# Fitting a nanobody to a NIPSNAP domain

How does one binder satisfy aromatic rings, aliphatic side chains and charged groups on the same surface? Nonpolar atoms favor burial, while polar groups that give up water need new partners. That is the problem posed by this site of helices and strands on a NIPSNAP domain-containing protein from Halieaceae.

Target: MKNVLLAVLLLLPLGAMAQEDYSWGSYWSVTSVDTMDGRFDDYIADLKKNWRRSLEMQKKDGHVLSYRMFANADKRMGEPDLWLFVEHKSAGSAYDLPYDYWEKMADKLWGSTEKGDKANVKRGELRTIMSSTLLREFDFK

Starting nanobody: QVQLQESGGGLVQPGGSLRLSCAASGSSISIYNMGWYRQPPGKQREWVATIFPGGGAYYADSVKGRFAISRDNAKNTVYLQMNDLKPEDTAVYYCNAFESYLFSWGQGTQVTVSS

Modelled complex:
Amino acid sequence: MKNVLLAVLLLLPLGAMAQEDYSWGSYWSVTSVDTMDGRFDDYIADLKKNWRRSLEMQKKDGHVLSYRMFANADKRMGEPDLWLFVEHKSAGSAYDLPYDYWEKMADKLWGSTEKGDKANVKRGELRTIMSSTLLREFDFK
Amino acid sequence: QVQLQESGGGLVQPGGSLRLSCAASGSSISIYNMGWYRQPPGKQREWVATIFPGGGAYYADSVKGRFAISRDNAKNTVYLQMNDLKPEDTAVYYCNAFESYLFSWGQGTQVTVSS
Repeated sequence: MKNVLLAVLLLLPLGAMAQEDYSWGSYWSVTSVDTMDGRFDDYIADLKKNWRRSLEMQKKDGHVLSYRMFANADKRMGEPDLWLFVEHKSAGSAYDLPYDYWEKMADKLWGSTEKGDKANVKRGELRTIMSSTLLREFDFK
Repeated sequence: QVQLQESGGGLVQPGGSLRLSCAASGSSISIYNMGWYRQPPGKQREWVATIFPGGGAYYADSVKGRFAISRDNAKNTVYLQMNDLKPEDTAVYYCNAFESYLFSWGQGTQVTVSS
């Protein structure tokens, strides 16, 4: 049994103990976004071109399980325009992939990592990230 | 766009310690996943550690228990405390800010572990 216990520094129960009322599911990263005035449609086009394509590659490779996009249908002051959800294989696997995986992806999407960096700067002109949250789904038993 | 600058690298004996710093400008790090990668001589850049906005930290197996990543959002800075350093930790260390599928990178700081 590999005892890589984050709980060595935490007071978490042993990982083998069953919980009677619920079970843990997937990890989700959630990005909330506010688009610049007049740029909502431009941002959606950018998401389709760049974000969706990258996630489809990650999904084909087994790192991403699914993704969902929600627009704020009744926006209130201080709320984002969009929530972008990505379901990951594991909490760590979302950000522990080898550098050459990301480099290969950048090559396929833009032709180089440098061009990917320019696309990132350009995307920053369309929206502001309001929050980035890691969630863990759970279900009642 | 966020700009990142690493510091704190140097020459250290095996068993020694170093603390790397990554100063960010142009944007707040409070909303980014922040991380460290390293590139050993003659090898590809490899993942070392990631810290989420909420403080959850994850490590490559090769550094678990020896390295600690932390963030100070008020100073807009990320740190990598490296203890019990080994010759195989010799590399250029890069700080990154992760946004979706793209990394913003620093210039790197050299860490050399040798007697």

Every structure and outcome here is computed, and none is measured. Each candidate is compared with the parent, the best design so far. Substitutions are always in the binder, whose numbering is sequential and follows no antibody scheme.

## Candidate 1

Problem: What follows from changing Ile31 to Val in CDR1?

Solution: The modelled interface improves, making this the parent. Both side chains rest against target Ile129, so the contacts do not explain the gain.

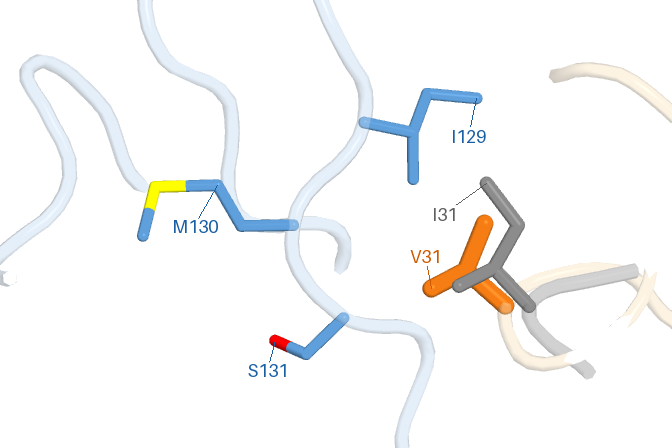
Ile31 to Val beside target Ile129, with the old side chain gray, the new orange and target residues blue. Throughout, dashed lines are the polar contacts of just the one model drawn; the text counts only contacts that most of the models share.

## Candidate 2

Problem: Does adding a hydroxyl in CDR2, Phe52 to Tyr, matter?

Solution: It is predicted to be tolerated, without gain, and the parent stays. Either ring touches target Tyr95 and Leu134, and a new hydrogen bond to the target's Ala91 backbone brings no evident benefit.

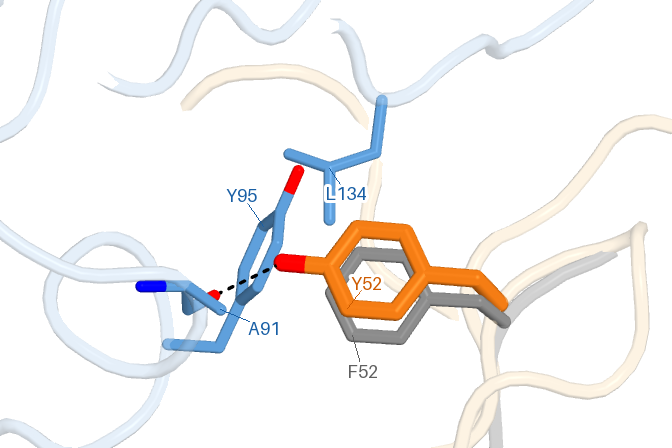
Phe52 to Tyr near target Ala91, Tyr95 and Leu134.

## Candidate 3

Problem: What about Tyr32 to Lys, Pro53 to Asn and Glu99 to Trp, one in each CDR?

Solution: The set is predicted to be severely damaging, leaving no reliable binding pose. In the parent, Tyr32 meets target Ile129, Pro53 meets target Ser132, and Glu99 pairs with target Arg123 and Arg127. Any of these losses could matter.

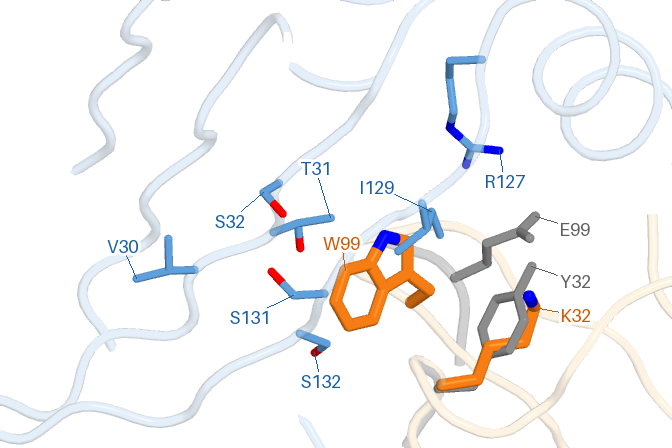
Glu99 to Trp and Tyr32 to Lys, overlaid on the parent's pose, near target Arg127 and Ile129.

## Candidate 4

Problem: How do Val31 to Tyr in CDR1 and Thr50 to Tyr in CDR2 fare?

Solution: The modelled interface deteriorates sharply, and the binder's placement becomes uncertain. The smaller originals touch target Ile129 and Tyr95 respectively, and one or both positions may lack room for a ring.

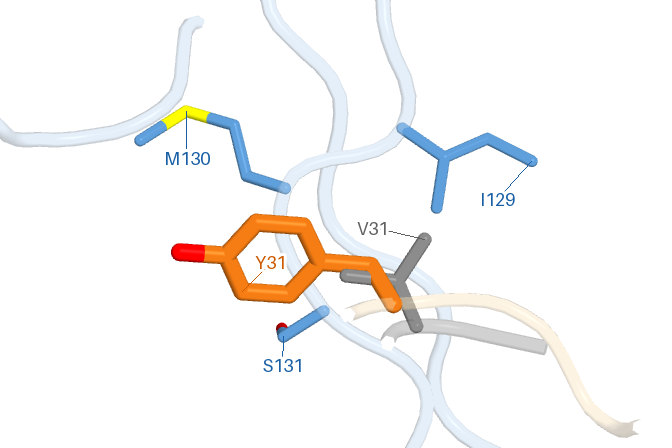
Val31 to Tyr beside target Ile129, Met130 and Ser131.

## Candidate 5

Problem: What if Val31 to Phe accompanies Ser100 to Arg and Tyr101 to Phe in CDR3?

Solution: Heavy damage is predicted, and no dependable pose emerges. Val31 lies against target Ile129, Ser100 grazes target Trp51, and Tyr101 hydrogen-bonds to target Arg123. Crowding, repulsion from the target's arginines and the missing hydroxyl are all plausible causes.

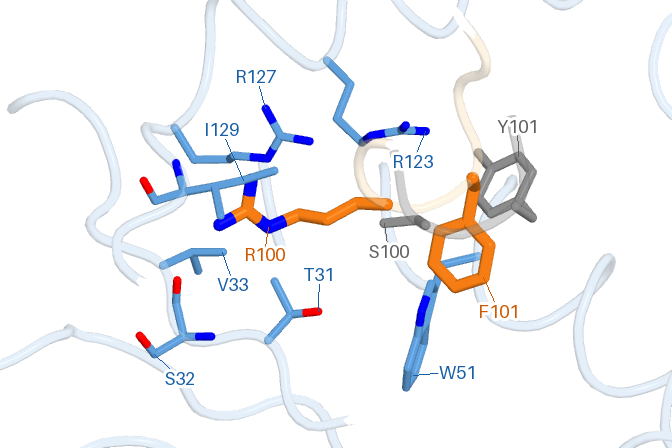
Tyr101 to Phe and Ser100 to Arg, overlaid on the parent's pose, near target Trp51 and Arg123.

## Candidate 6

Problem: Where do Tyr32 to Gly in CDR1 and Leu102 to Glu in CDR3 lead?

Solution: The modelled interface deteriorates. Glu102 forms salt bridges with target Arg123 and Arg127 but gives up leucine's contact with target Trp110, while Gly32 loses target Ile129. Binder Glu99 also loses its Arg123 bridge. The new charge pairs apparently cannot repay these losses.

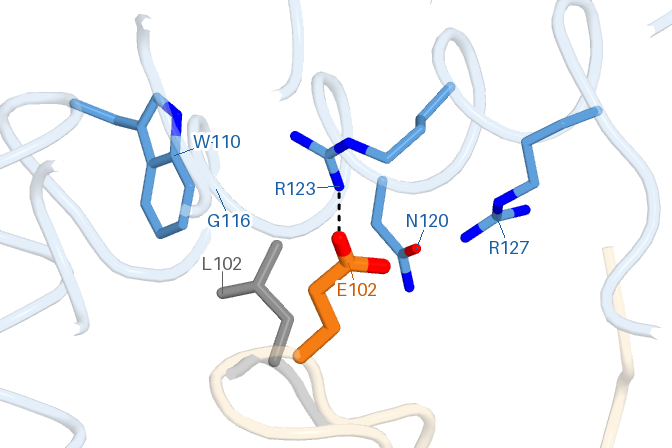
Leu102 to Glu among target Trp110, Arg123 and Arg127.

## Candidate 7

Problem: What does Thr50 to Lys do in CDR2?

Solution: It is predicted to be damaging. Lysine keeps contact with target Tyr95 and bonds to its backbone, but the binder's framework Tyr37 loses its own bond there, suggesting competition. Binder Arg45 also leaves target Tyr99.

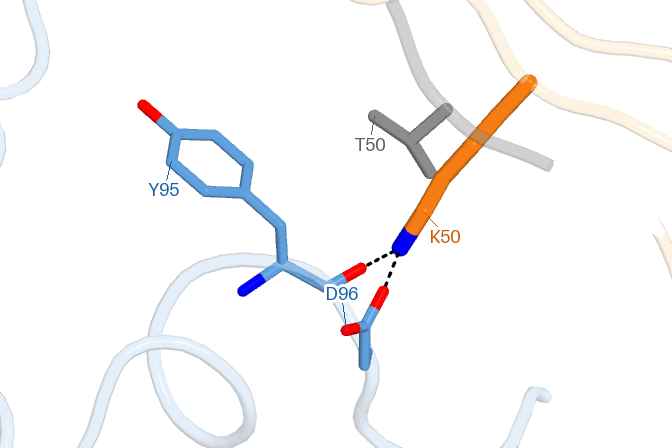
Thr50 to Lys beside target Tyr95 and Asp96.

## Candidate 8

Problem: Does shortening a CDR3 acid, Glu99 to Asp, register?

Solution: The modelled interface holds level, and the parent stays. Both acids pair with target Arg123 and Arg127, so charge may count for more than reach.

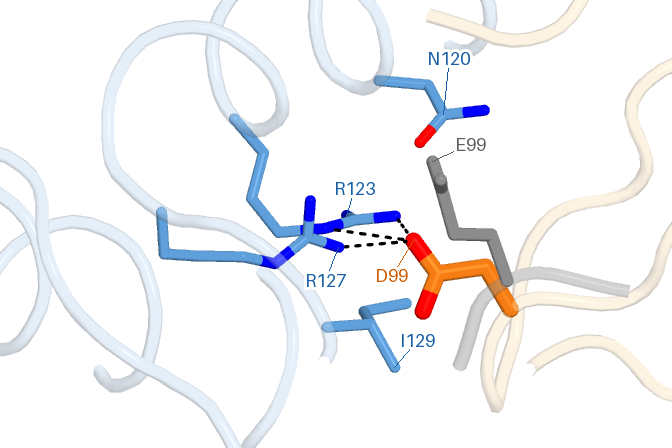
Glu99 to Asp near target Arg123 and Arg127.

## Candidate 9

Problem: What happens with Phe52 to Leu in CDR2?

Solution: It is predicted to be tolerated, no more, and is not kept. Leucine retains target Leu134 but loses the ring's contact with target Tyr95.

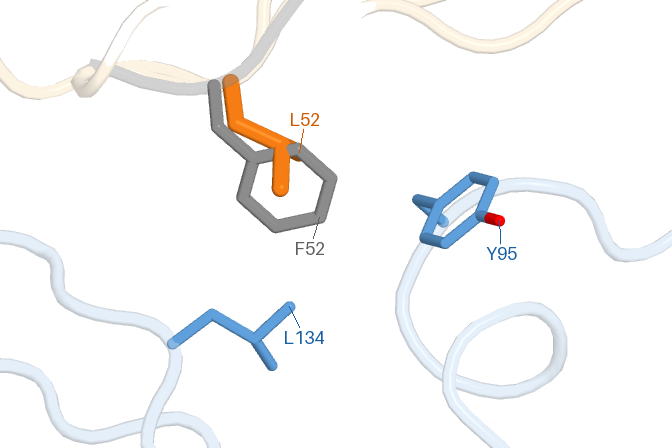
Phe52 to Leu beside target Tyr95 and Leu134.

## Candidate 10

Problem: How does CDR3 respond to Phe103 to Pro?

Solution: The modelled interface improves greatly, giving a new parent. Both residues contact target Trp102, and binder Leu102 now reaches target Ala106, although polar links to target Arg123 are lost. Proline restricts the backbone and may favor a loop shape that fits.

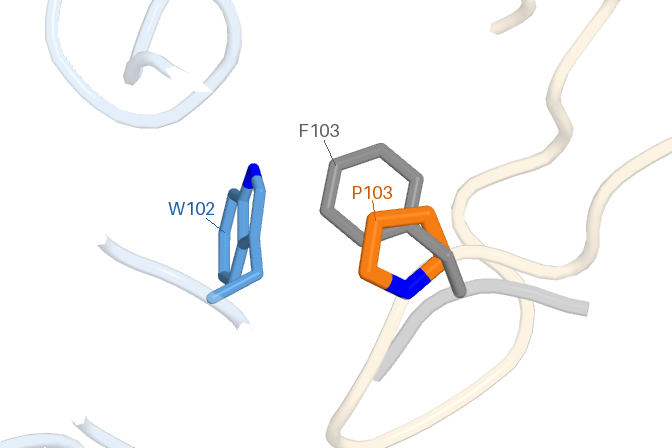
Phe103 to Pro against target Trp102.

## Candidate 11

Problem: What comes of Tyr58 to Leu in CDR2, with Leu102 to Val and Pro103 to His in CDR3?

Solution: Together they are predicted to be very damaging. Leu58 loses target Ala91, and the shorter Val102 loses target Trp102, Ala106 and Trp110. A hydrogen bond from His103 to target Trp102 seems poor compensation.

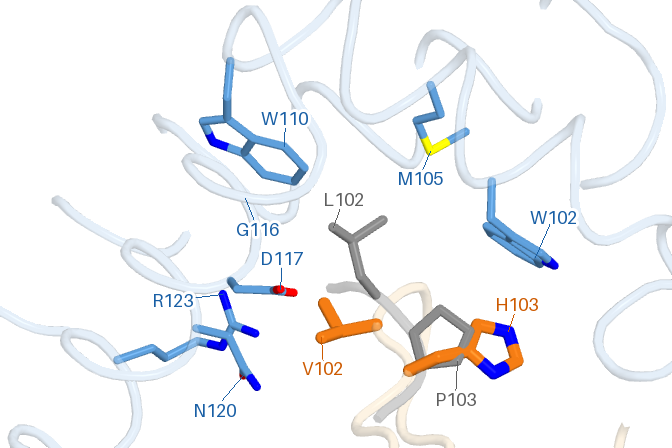
Leu102 to Val and Pro103 to His near target Trp102, Trp110 and Asn120.

## Candidate 12

Problem: And Asn33 to Gly in CDR1, with Glu99 to Met and Tyr101 to Ile in CDR3?

Solution: The modelled interface deteriorates. The three positions lose hydrogen bonds to target Tyr95, Arg127 and Asp46 respectively. Ile101 still touches target Trp51 and Trp110, so the polar losses may be responsible.

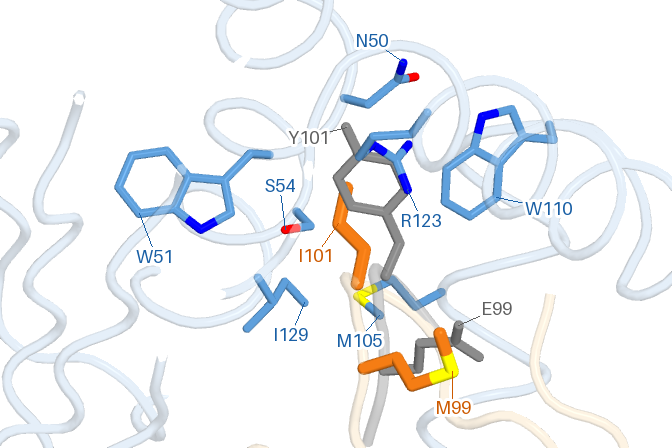
Tyr101 to Ile and Glu99 to Met near target Trp51, Trp110 and Ile129.

## Candidate 13

Problem: How does Phe52 to Leu behave in the present parent?

Solution: This time it is predicted to be damaging. Leucine keeps target Tyr95 but loses target Ala91 and Leu134, and binder Asn33 loses its bond to Tyr95. A substitution's effect evidently depends on its background.

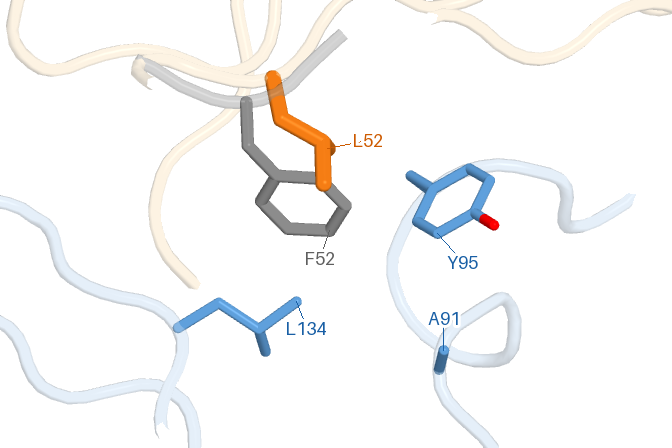
Phe52 to Leu near target Ala91, Tyr95 and Leu134.

## Candidate 14

Problem: What if Phe52 to Leu joins Tyr58 to Phe in CDR2 and Ser100 to Glu in CDR3?

Solution: The combination is predicted to be advantageous and becomes the parent. Glu100 trades serine's bond to target Asn120 for one to Tyr43, plus salt bridges with Arg123 and Arg127. Phe58 extends from target Ala91 onto Gly92 and Tyr95, while Leu52 touches target Tyr95 and Leu134. Since Leu52 alone hurts, the gain probably requires one or both companions.

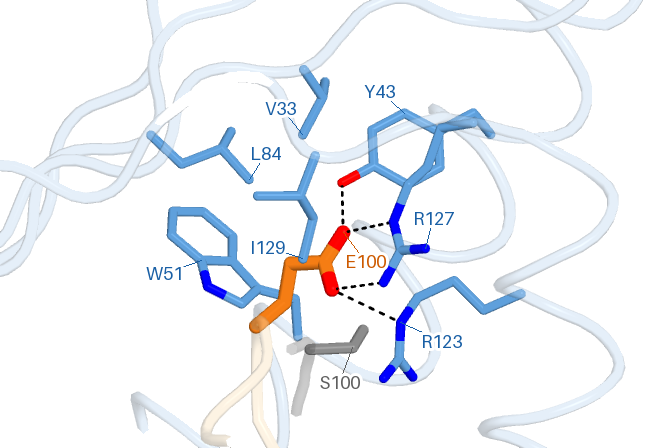
Ser100 to Glu near target Tyr43, Arg123 and Arg127, with the old binder overlaid on the new pose.

## Candidate 15

Problem: What results from Val31 to Asn in CDR1 and Pro103 to Phe in CDR3?

Solution: The modelled interface deteriorates. Asn31 bonds to the target backbone at Ile129 and Met130, but valine's backbone bonds to target Ser132 disappear. Phe103 adds contact with target Tyr99, while binder Tyr37 loses bonds to target Leu97 and Trp102. Neither substitution can be blamed alone.

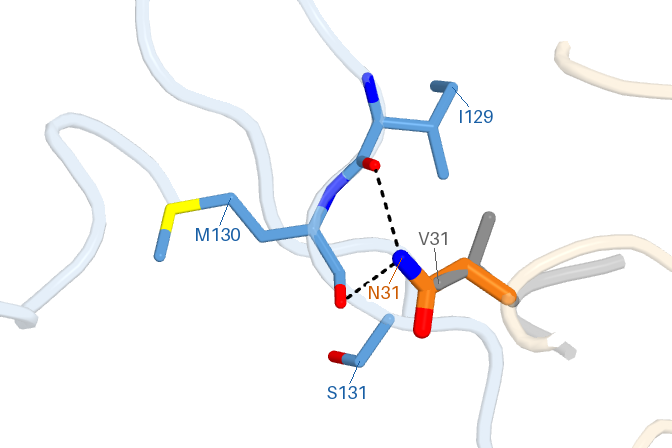
Val31 to Asn beside target Ile129, Met130 and Ser131.

## Candidate 16

Problem: How about Tyr32 to Phe in CDR1, with Glu100 to Gln and Tyr101 to Met in CDR3?

Solution: These are predicted to be damaging. Neutral Gln100 still hydrogen-bonds but cannot form salt bridges. Met101 leaves the tyrosine's site at target Trp51 and Trp110 for Val86 and Tyr95, and Phe32 only brushes target Ile129.

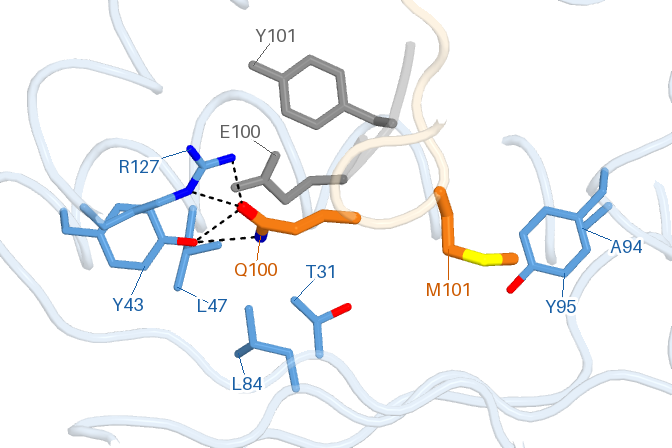
Tyr101 to Met and Glu100 to Gln near target Tyr43, Tyr95 and Arg127, with the old binder overlaid on the new pose.

## Candidate 17

Problem: What do Phe98 to Tyr and Leu102 to His do in CDR3?

Solution: The modelled interface improves, and both carry forward. Tyr98 keeps target Tyr95 and Trp102 while bonding to the Tyr95 backbone. His102 keeps target Trp110 and adds bonds to target Asp117. Gaining polar partners without sacrificing packing may explain their joint effect.

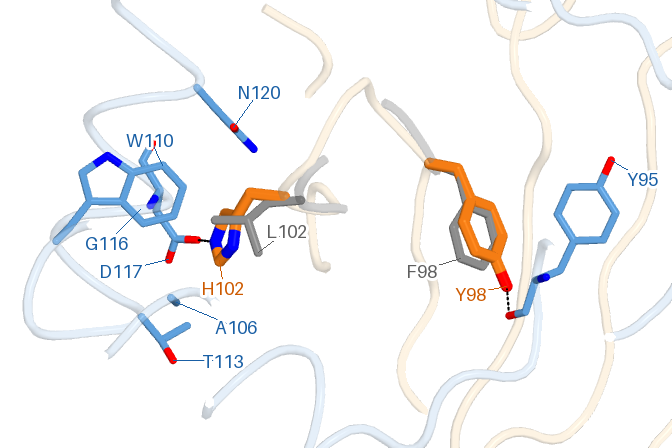
Leu102 to His and Phe98 to Tyr near target Tyr95, Trp110 and Asp117.

## Candidate 18

Problem: What follows from Phe58 to Met in CDR2 and Glu100 to Met in CDR3?

Solution: The modelled interface deteriorates steeply. Met58 loses target Ala91 and Gly92. Met100 reaches target Trp51 and Leu84, which probably cannot make up for the acid's salt bridges and hydrogen bond.

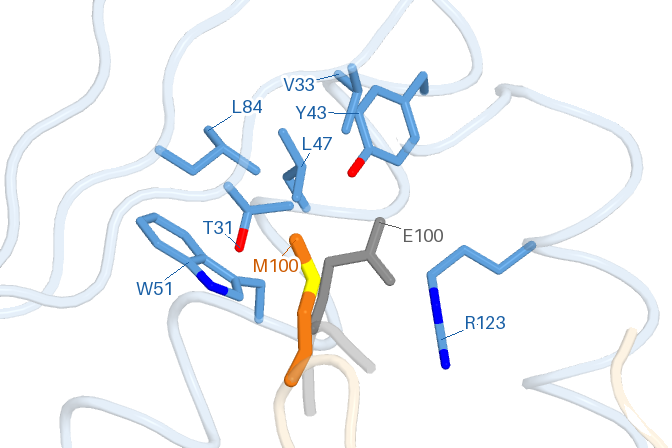
Glu100 to Met among target Tyr43, Trp51, Leu84 and Arg123.

## The design and its target

Candidate 17 is the best overall, with a confidently modelled interface that improves greatly on the start.

Final sequence: QVQLQESGGGLVQPGGSLRLSCAASGSSISVYNMGWYRQPPGKQREWVATILPGGGAFYADSVKGRFAISRDNAKNTVYLQMNDLKPEDTAVYYCNAYEEYHPSWGQGTQVTVSS

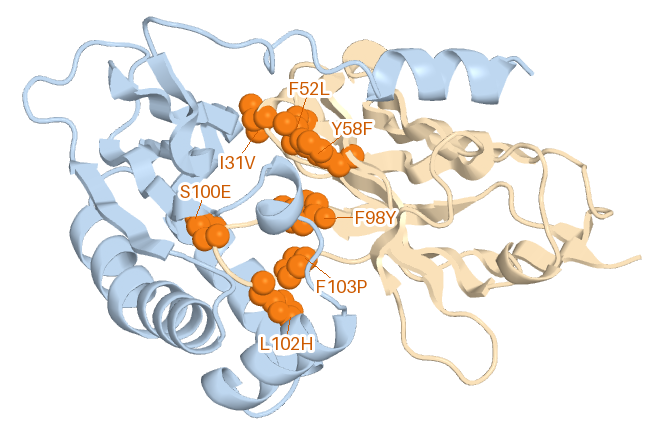
The final complex, with the target pale blue, the binder pale orange and substituted side chains as orange spheres.

What does this target want? The predictions favor a CDR3 with acids at 99 and 100 facing target Arg123 and Arg127, and proline at 103 beside target Trp102. They favor rings that both pack and hydrogen-bond: binder Tyr98 at target Tyr95, Tyr101 at target Trp51 and Asp46, and His102 at target Trp110 and Asp117.

Elsewhere in the binder, they favor compact Val31 against the target's strand, and Thr50, Leu52 and Phe58 around target Tyr95, supported by framework Tyr37. Several of these preferences rest on grouped substitutions, and Leu52 depends on its company.

The predictions argue against lysine at 50 and against combinations that put bulky rings at 31 or 50, remove the acids, replace Tyr101, or gain a polar bond at the cost of packing against target Trp110.